Side-chain substitutions in a minibinder against an HXTX-domain phosphoesterase

The target was a phosphoesterase HXTX domain-containing protein from a marine sediment metagenome, and the chain used may represent one domain of it.

Target sequence: MTSGKKYPFSSTHVEMSSDVMDAFLEKGKTIVSKSQLFKPDNQFYGLTDTPHITVLYGIHAEHPSVELMDIVETYPKFTITLGNVSLFKGNENNNPFDVIKANINCPDLYALNTAFKECCAFTSDYPDYEPHATVAYVQPDTHDHLTGLPAFQGWSFVVDKIVFSGKNGIDRSIFLARR

The starting design was a 64-residue minibinder: MSERAEAMLEIIREAAEGRLDDPKDREAVRRWAEKMISWAVEDEEFDAEDVRVVLRVLKEEYGF

Structure prediction before any mutation:
């Protein structure tokens, strides 16, 4: 479904399989304090309802380039395994919230991030790529105790496509190669 | 031809520039162009005439 919204940049991301996504959403509800959600009625904050894993944000082009599409279509399918809970702290990022996230240590995501950076004009406010899946936005300093929690440890799914989210609000699925 | 077909051809021509000498790059452009056209159809931006015209021009200009 096309959102119709305009964004300053395009991005690429991975979607969870439907079964892992459903489990991820349910677990997020159990570990996050509802009363401490940041802007829970705002679709961009609160508890995530559309978990995803960004590969490269800040892409200037409105549609995938020849190189980006070729990289994805020739890259073998791979498995992502979710890791422990950690936080992006608001005070370290100049934000009025903390982000609860599942860490991801996936060499393929680093490889794809690097490959996309080499073929795309992009702008990034962050020097390092830290792959993750956001669970929730919460009031600062309310969930530090979750750091290291193995809530998602070992949950895994196969990546068969990369989604290019165009700055025009249109998403495009680009399928990975067979193994 | 429609304005949408002309815009698509301009995008494809820019993408093809410098990529047609190497057979792998040429094939990458061909696959990319097919996907771009397919997406325009899925979005209802292209009608059947737009597709026909763009494919004909690509065949004539690039042998696709």

The site on the target comprised a loop (His63, Pro64, Ser65), the helical surface following it (Val66, Glu67, Met69, Asp70, Glu73, Thr74) and strand residues including Ile170, Arg172, Ser173 and Ile174. It thus combined nonpolar side chains with several acidic groups and an arginine. The binder addressed this surface mainly through its second helix, together with Arg19 in a loop.

All structures and binding effects described here were computed, and none was measured. Each variant was compared with the baseline, meaning the best design up to that point, which was initially the starting design.

1. Ala15→Ile, in the first helix of the binder, caused a large fall in predicted affinity. The alanine had made only marginal contact with Val66 of the target, and with isoleucine the complex could no longer be modelled reliably. A larger hydrophobic residue can strengthen a weak contact when there is room for it. Here, the β-branched side chain may have crowded either the target or the binder's own helices.

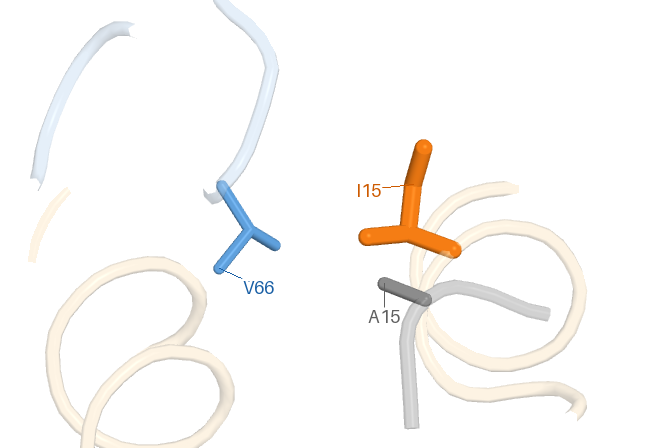
Ala15→Ile beside target Val66, with the old side chain in gray, the new one in orange and target residues in blue. Throughout, dashed lines are the polar contacts of just the one model drawn; the text goes by what most predictions agree on, which may be fewer bonds.

2. With Trp32→His, in the second helix, predicted affinity fell sharply. The tryptophan had rested against target Val66 and Met69 while forming a hydrogen bond to the backbone of Pro64. No dependable binding arrangement was found for the variant. Histidine retains an aromatic ring and can donate a hydrogen bond, but it is smaller and more polar, and probably could not reach the backbone while covering the nonpolar surface.

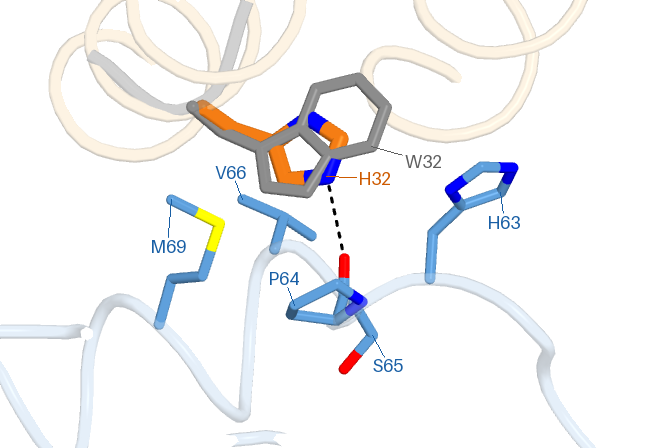
Trp32→His with target His63, Pro64, Ser65, Val66 and Met69.

3. Predicted affinity fell when Ala28→Gln was introduced into the second helix. Alanine had sat against target Asp70, and glutamine kept this contact while adding a hydrogen bond to the same residue. However, the neighbouring binder residue Arg31 lost its salt bridge to target Glu73. The longer polar side chain may have disturbed a favorable local arrangement, at a cost that its new hydrogen bond did not repay.

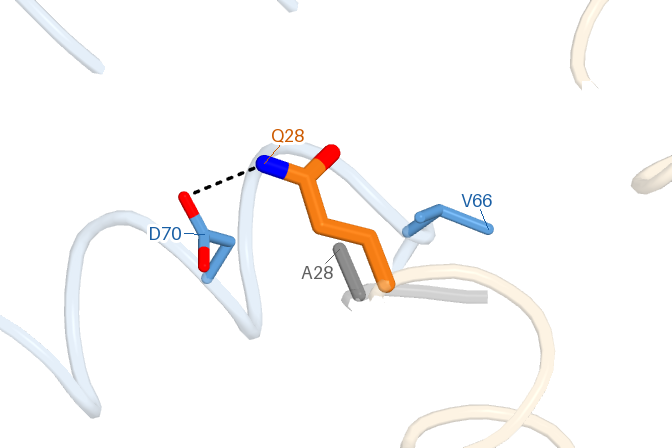
Ala28→Gln with target Val66 and Asp70.

4. The substitution Met36→Glu, further along the second helix, lowered predicted affinity markedly. Methionine had lain against His63 in the target loop, whereas the glutamate variant could not be placed on the target with any certainty. Position 36 lies one helical turn from both Trp32 and Trp39. A carboxylate between these rings would probably be partly shielded from water, an unfavorable setting for a charge but a suitable one for methionine.

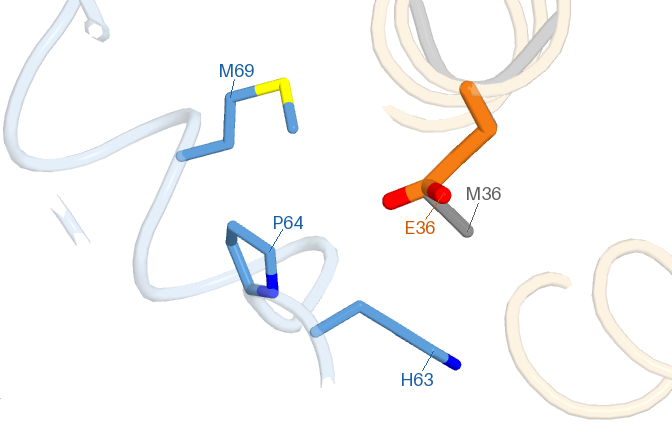
Met36→Glu near target His63, Pro64 and Met69, with the variant superimposed on the earlier design's pose.

5. Trp39→Phe, also in the second helix, produced a fall in predicted affinity. The indole had spanned target Pro64, Met69, Arg172 and Ile174, linking the loop, helix and strand portions of the site. Phenylalanine retained only the contact with Arg172. Aromatic character alone therefore seemed insufficient, and the breadth of the fused ring was probably needed to reach across this surface.

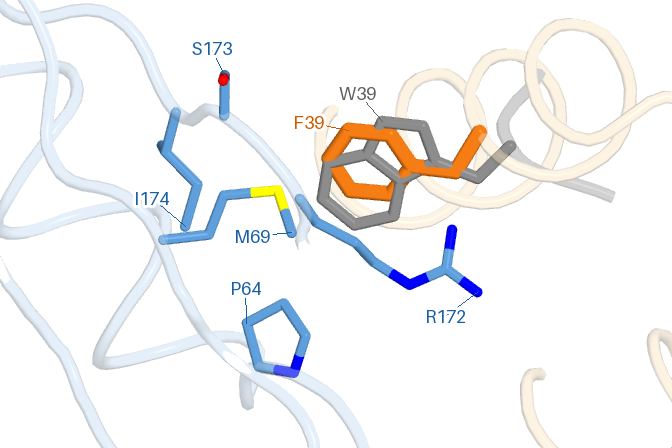
Trp39→Phe with target Pro64, Met69, Arg172, Ser173 and Ile174.

6. In the binder's loop, Arg19→Gly reduced predicted affinity. Arginine had served a double purpose, lying against target Val66 and forming a salt bridge with Glu67, which suited a side chain with a long aliphatic stem and a charged tip. Glycine made no persistent contact with the target, and the loss of these interactions was the simplest explanation for the result.

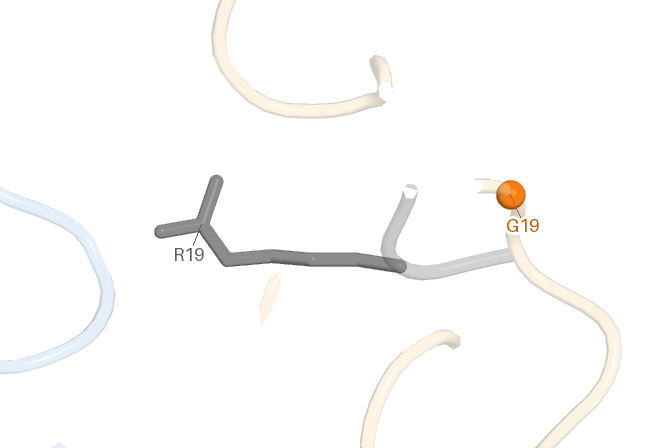
Arg19→Gly, with the old binder superimposed on the new pose and no target residue near enough to be drawn.

7. A steep fall in predicted affinity followed Trp32→Ser. As with histidine, the model gave no trustworthy complex in which to examine the new side chain. Serine is too short to be likely to reproduce either the tryptophan's cover of target Val66 and Met69 or its hydrogen bond to the Pro64 backbone. Together, the two variants suggested that this large ring anchored the binder.

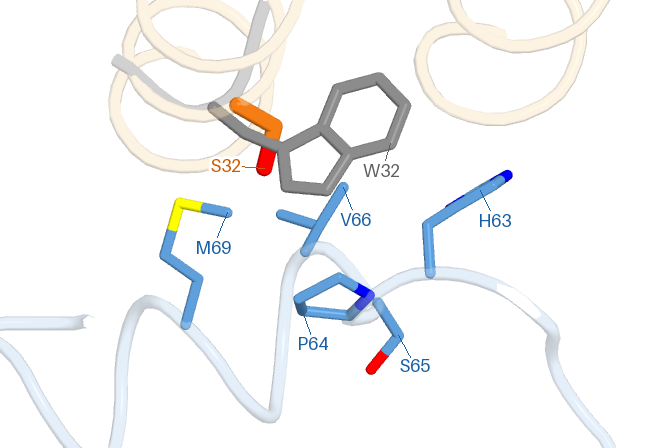
Trp32→Ser near target His63, Pro64, Ser65, Val66 and Met69, with the variant superimposed on the earlier design's pose.

8. With Phe46→Leu, in a loop after the binder's second helix, predicted affinity rose. Neither residue maintained contact with the target, so the interface did not explain the gain. The smaller aliphatic side chain may have fitted better within the binder and helped to position the second helix, although this remained conjecture. The substitution was carried forward, and this variant became the baseline.

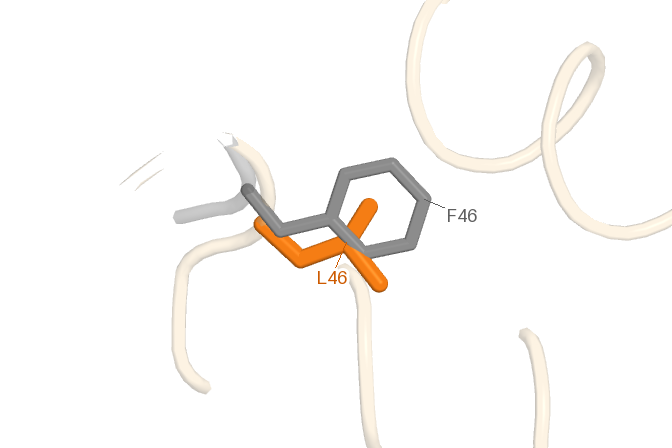
Phe46→Leu, with no target residue near enough to be drawn.

9. Ala15→Trp brought predicted affinity far below that of the new baseline. In place of a complex in which alanine just grazed target Val66, the prediction yielded no settled binding mode. Both a branched aliphatic residue and a large aromatic one had now had this effect. The slight contact made by alanine evidently did not imply space to be filled, and size was the likely constraint.

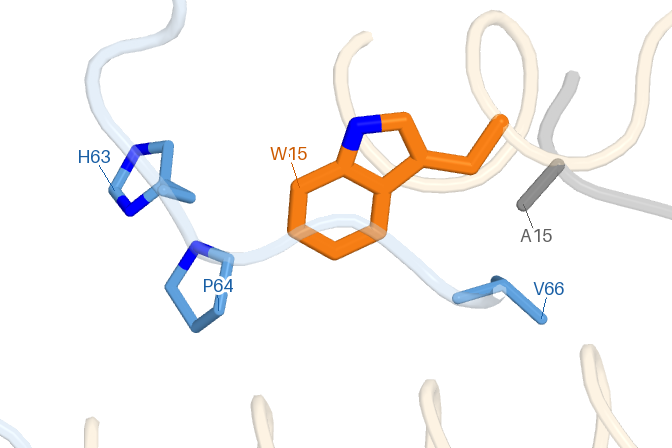
Ala15→Trp with target His63, Pro64 and Val66.

10. Predicted affinity declined with Ala28→Ser. Where alanine had fitted against target Asp70, serine only brushed Asp70 and Val66. Serine is close to alanine in size, but it is more polar and less favorable in a helix. Taken with the glutamine variant, this suggested that the position was better served by a compact methyl group than by a polar side chain, despite the acidic residue opposite.

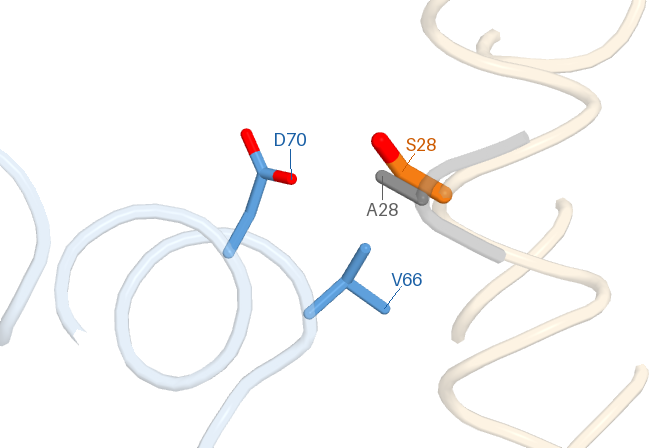
Ala28→Ser with target Val66 and Asp70.

11. The loop substitution Arg19→Gln led to a pronounced fall in predicted affinity. Both the salt bridge to target Glu67 and the contact with Val66 disappeared, and glutamine established nothing lasting in their place. Although polar and fairly long, it lacks the reach and the positive charge of arginine, which probably accounted for its failure to engage this edge of the site.

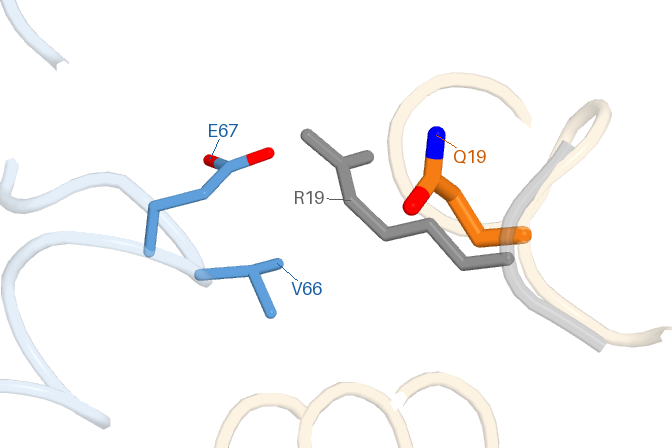
Arg19→Gln with target Val66 and Glu67.

12. Arg19→His also lowered predicted affinity greatly. Histidine formed a hydrogen bond to target Glu67 in place of the salt bridge, but lost the contact with Val66. Elsewhere, binder Trp32 gained a contact with target Ser65. These new interactions did not compensate, suggesting that a short, largely neutral hydrogen-bonding group was a poor replacement for a long cationic one.

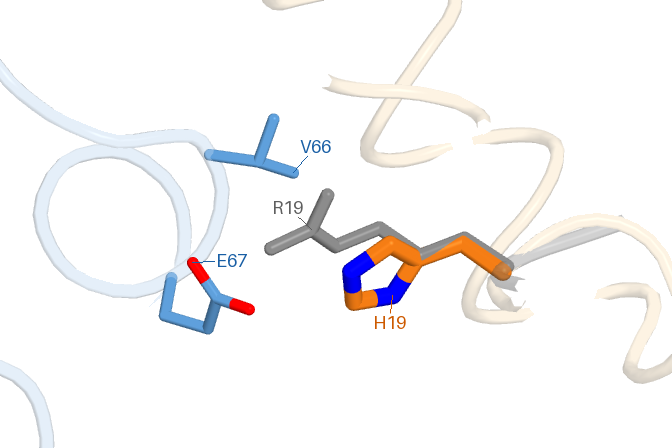
Arg19→His with target Val66 and Glu67.

13. When Lys35→Glu was made in the second helix, predicted affinity dropped substantially. Lysine had lain against target Met69, and glutamate preserved that contact, but it also placed a negative charge close to target Glu73. Repulsion was a plausible contributor. Although the lysine had formed no salt bridge, its positive charge may have complemented the acidic face of the target helix at a distance.

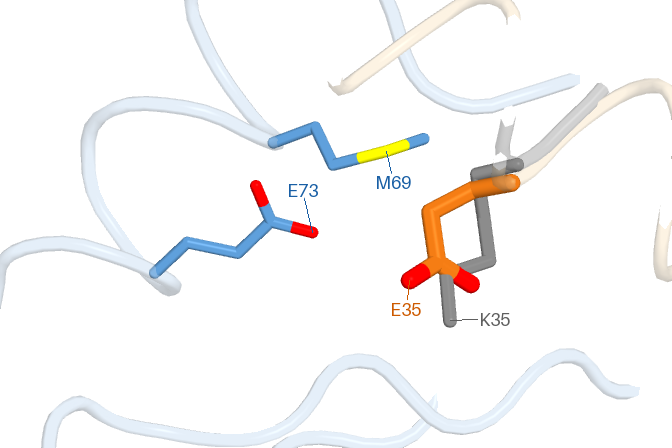
Lys35→Glu with target Met69 and Glu73.

14. For Arg31→Ile, one turn earlier in the same helix, the result was a fall in predicted affinity. Arginine had formed salt bridges with target Asp70 and Glu73, whereas isoleucine was only in glancing contact with Glu73. Binder Trp32 again picked up a contact with target Ser65. A short hydrocarbon side chain offers nothing to pair with carboxylates, so the lost charge interactions probably explained the decline.

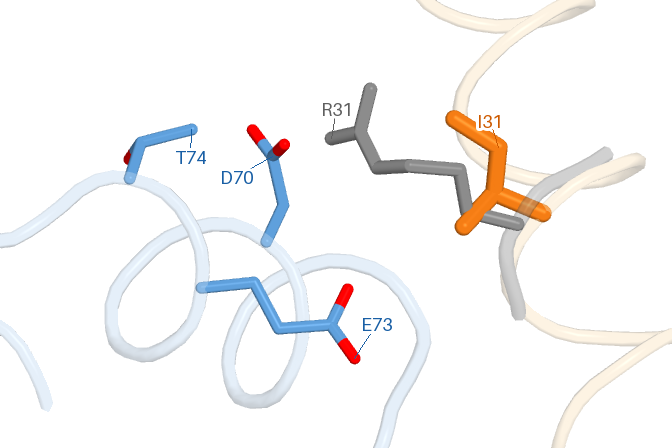
Arg31→Ile with target Asp70, Glu73 and Thr74.

15. Predicted affinity fell heavily with Lys35→Tyr. Tyrosine retained the lysine's contact with target Met69, extended onto Glu73 and Ile174, and formed hydrogen bonds to Glu73 and the backbone of Phe175. These richer contacts did not account for the outcome. Both substitutions at this position removed a positive charge near the acidic target helix, which offered one possible explanation. The variant also showed that a more extensive interface need not be predicted to bind more tightly.

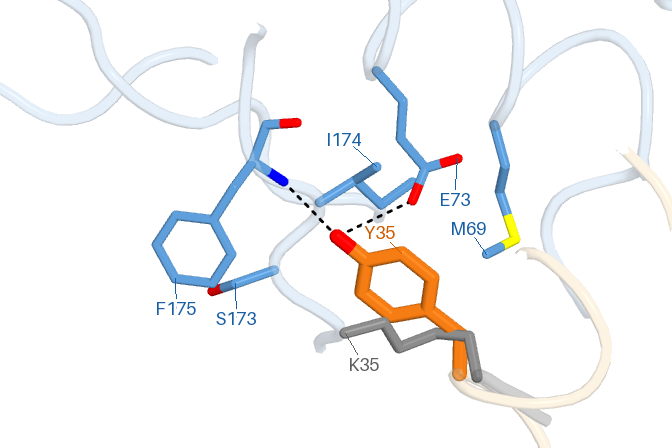
Lys35→Tyr with target Met69, Glu73, Ser173, Ile174 and Phe175.

16. Arg19→Leu resulted in a large fall in predicted affinity. Leucine preserved the contact with target Val66 but could not form the salt bridge to Glu67. The binder also shifted on the target, and its Trp39 lost contact with target Ile174. Thus neither the nonpolar contact alone, as here, nor a polar contact alone, as with histidine, appeared able to replace arginine. The contacts did not explain why glycine, tested against the earlier baseline, had been the least costly replacement.

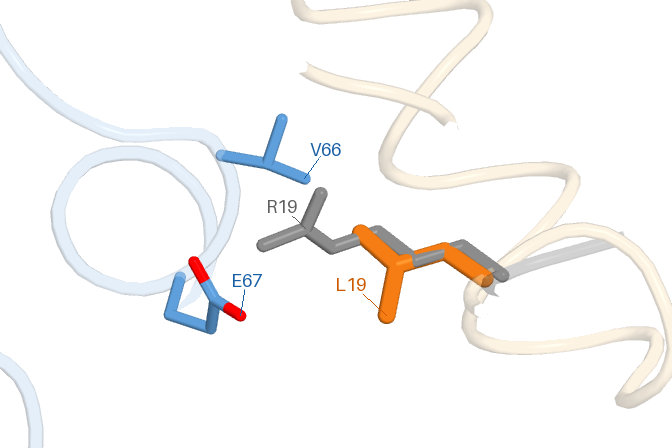
Arg19→Leu with target Val66 and Glu67.

17. Asp25→Ala, early in the second helix, raised predicted affinity. Neither side chain engaged the target consistently, so no direct contact explained the change. Alanine generally favors helix formation more than aspartate does, and removing a negative charge may also have eased the approach to the acidic target helix. The variant did not distinguish between these possibilities. It became the baseline, carrying Asp25→Ala together with Phe46→Leu.

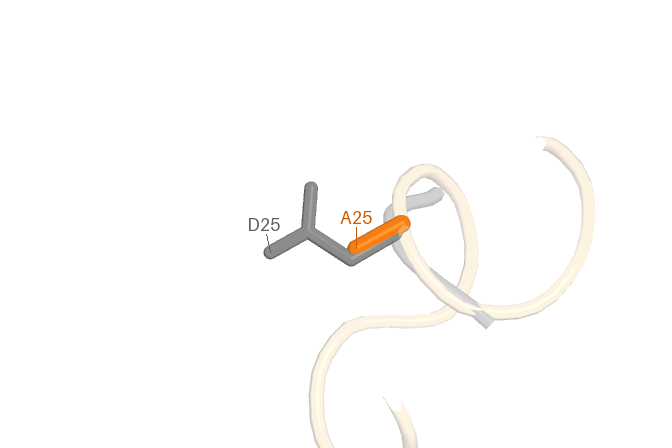
Asp25→Ala, with no target residue near enough to be drawn.

18. Against this baseline, Val29→Tyr in the second helix gave a fall in predicted affinity. Valine and tyrosine both rested against target Val66, so the larger side chain gained no new partner, and the contacts left the decline unexplained. A bulky ring with a polar hydroxyl may have been harder to accommodate where binder Arg19 and Trp32 also converged on Val66.

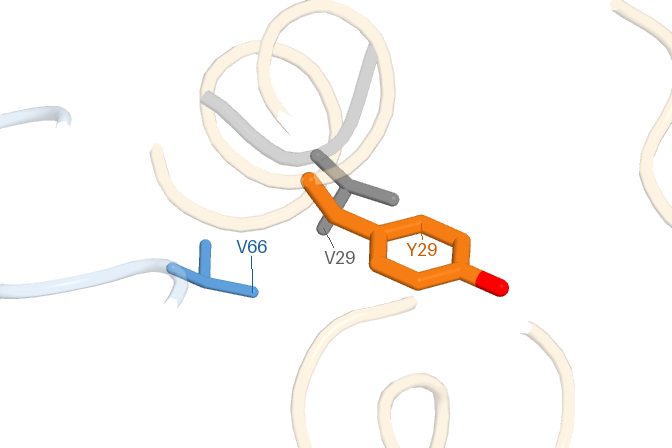
Val29→Tyr with target Val66.

The best design overall was the Asp25→Ala/Phe46→Leu variant, whose predicted affinity was far higher than that of the starting design. Its interface was modelled with confidence and retained the original contacts, except that binder Trp39 no longer rested against target Ile174.

Final sequence: MSERAEAMLEIIREAAEGRLDDPKAREAVRRWAEKMISWAVEDEELDAEDVRVVLRVLKEEYGF

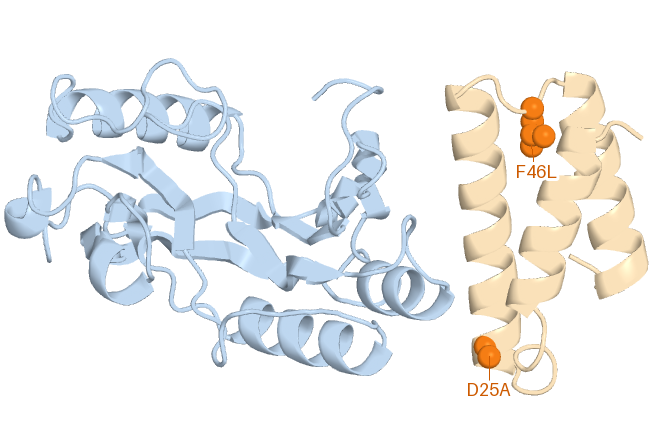
The final complex, with the target in pale blue, the binder in pale orange and the side chains that differ from the starting design as orange spheres.

Taken together, the predictions favored a binder with a broad nonpolar centre flanked by complementary charges. The centre called for tryptophan at position 32, covering target Val66 and Met69 and hydrogen bonding to the Pro64 backbone, and tryptophan at position 39, spanning Pro64, Met69 and Arg172. Between them, methionine was preferred to glutamate at position 36, against His63. Long, positively charged side chains suited the acidic target helix: Arg19 opposite Glu67, Arg31 opposite Asp70 and Glu73, and Lys35 over Met69 and near Glu73. Binder Asp43 paired with target Arg172, although its contribution was not tested. Compact nonpolar residues were favored at binder positions 15, 28 and 29.

The predictions argued against shrinking either tryptophan, adding bulk at positions 15 or 29, placing polar groups at position 28, introducing acids at positions 35 or 36, and trading the interface's positive charges for neutral contacts. The only gains in predicted affinity came from Ala25 and Leu46, outside the contact surface, so the models favored preserving these interface side chains while refining the binder around them.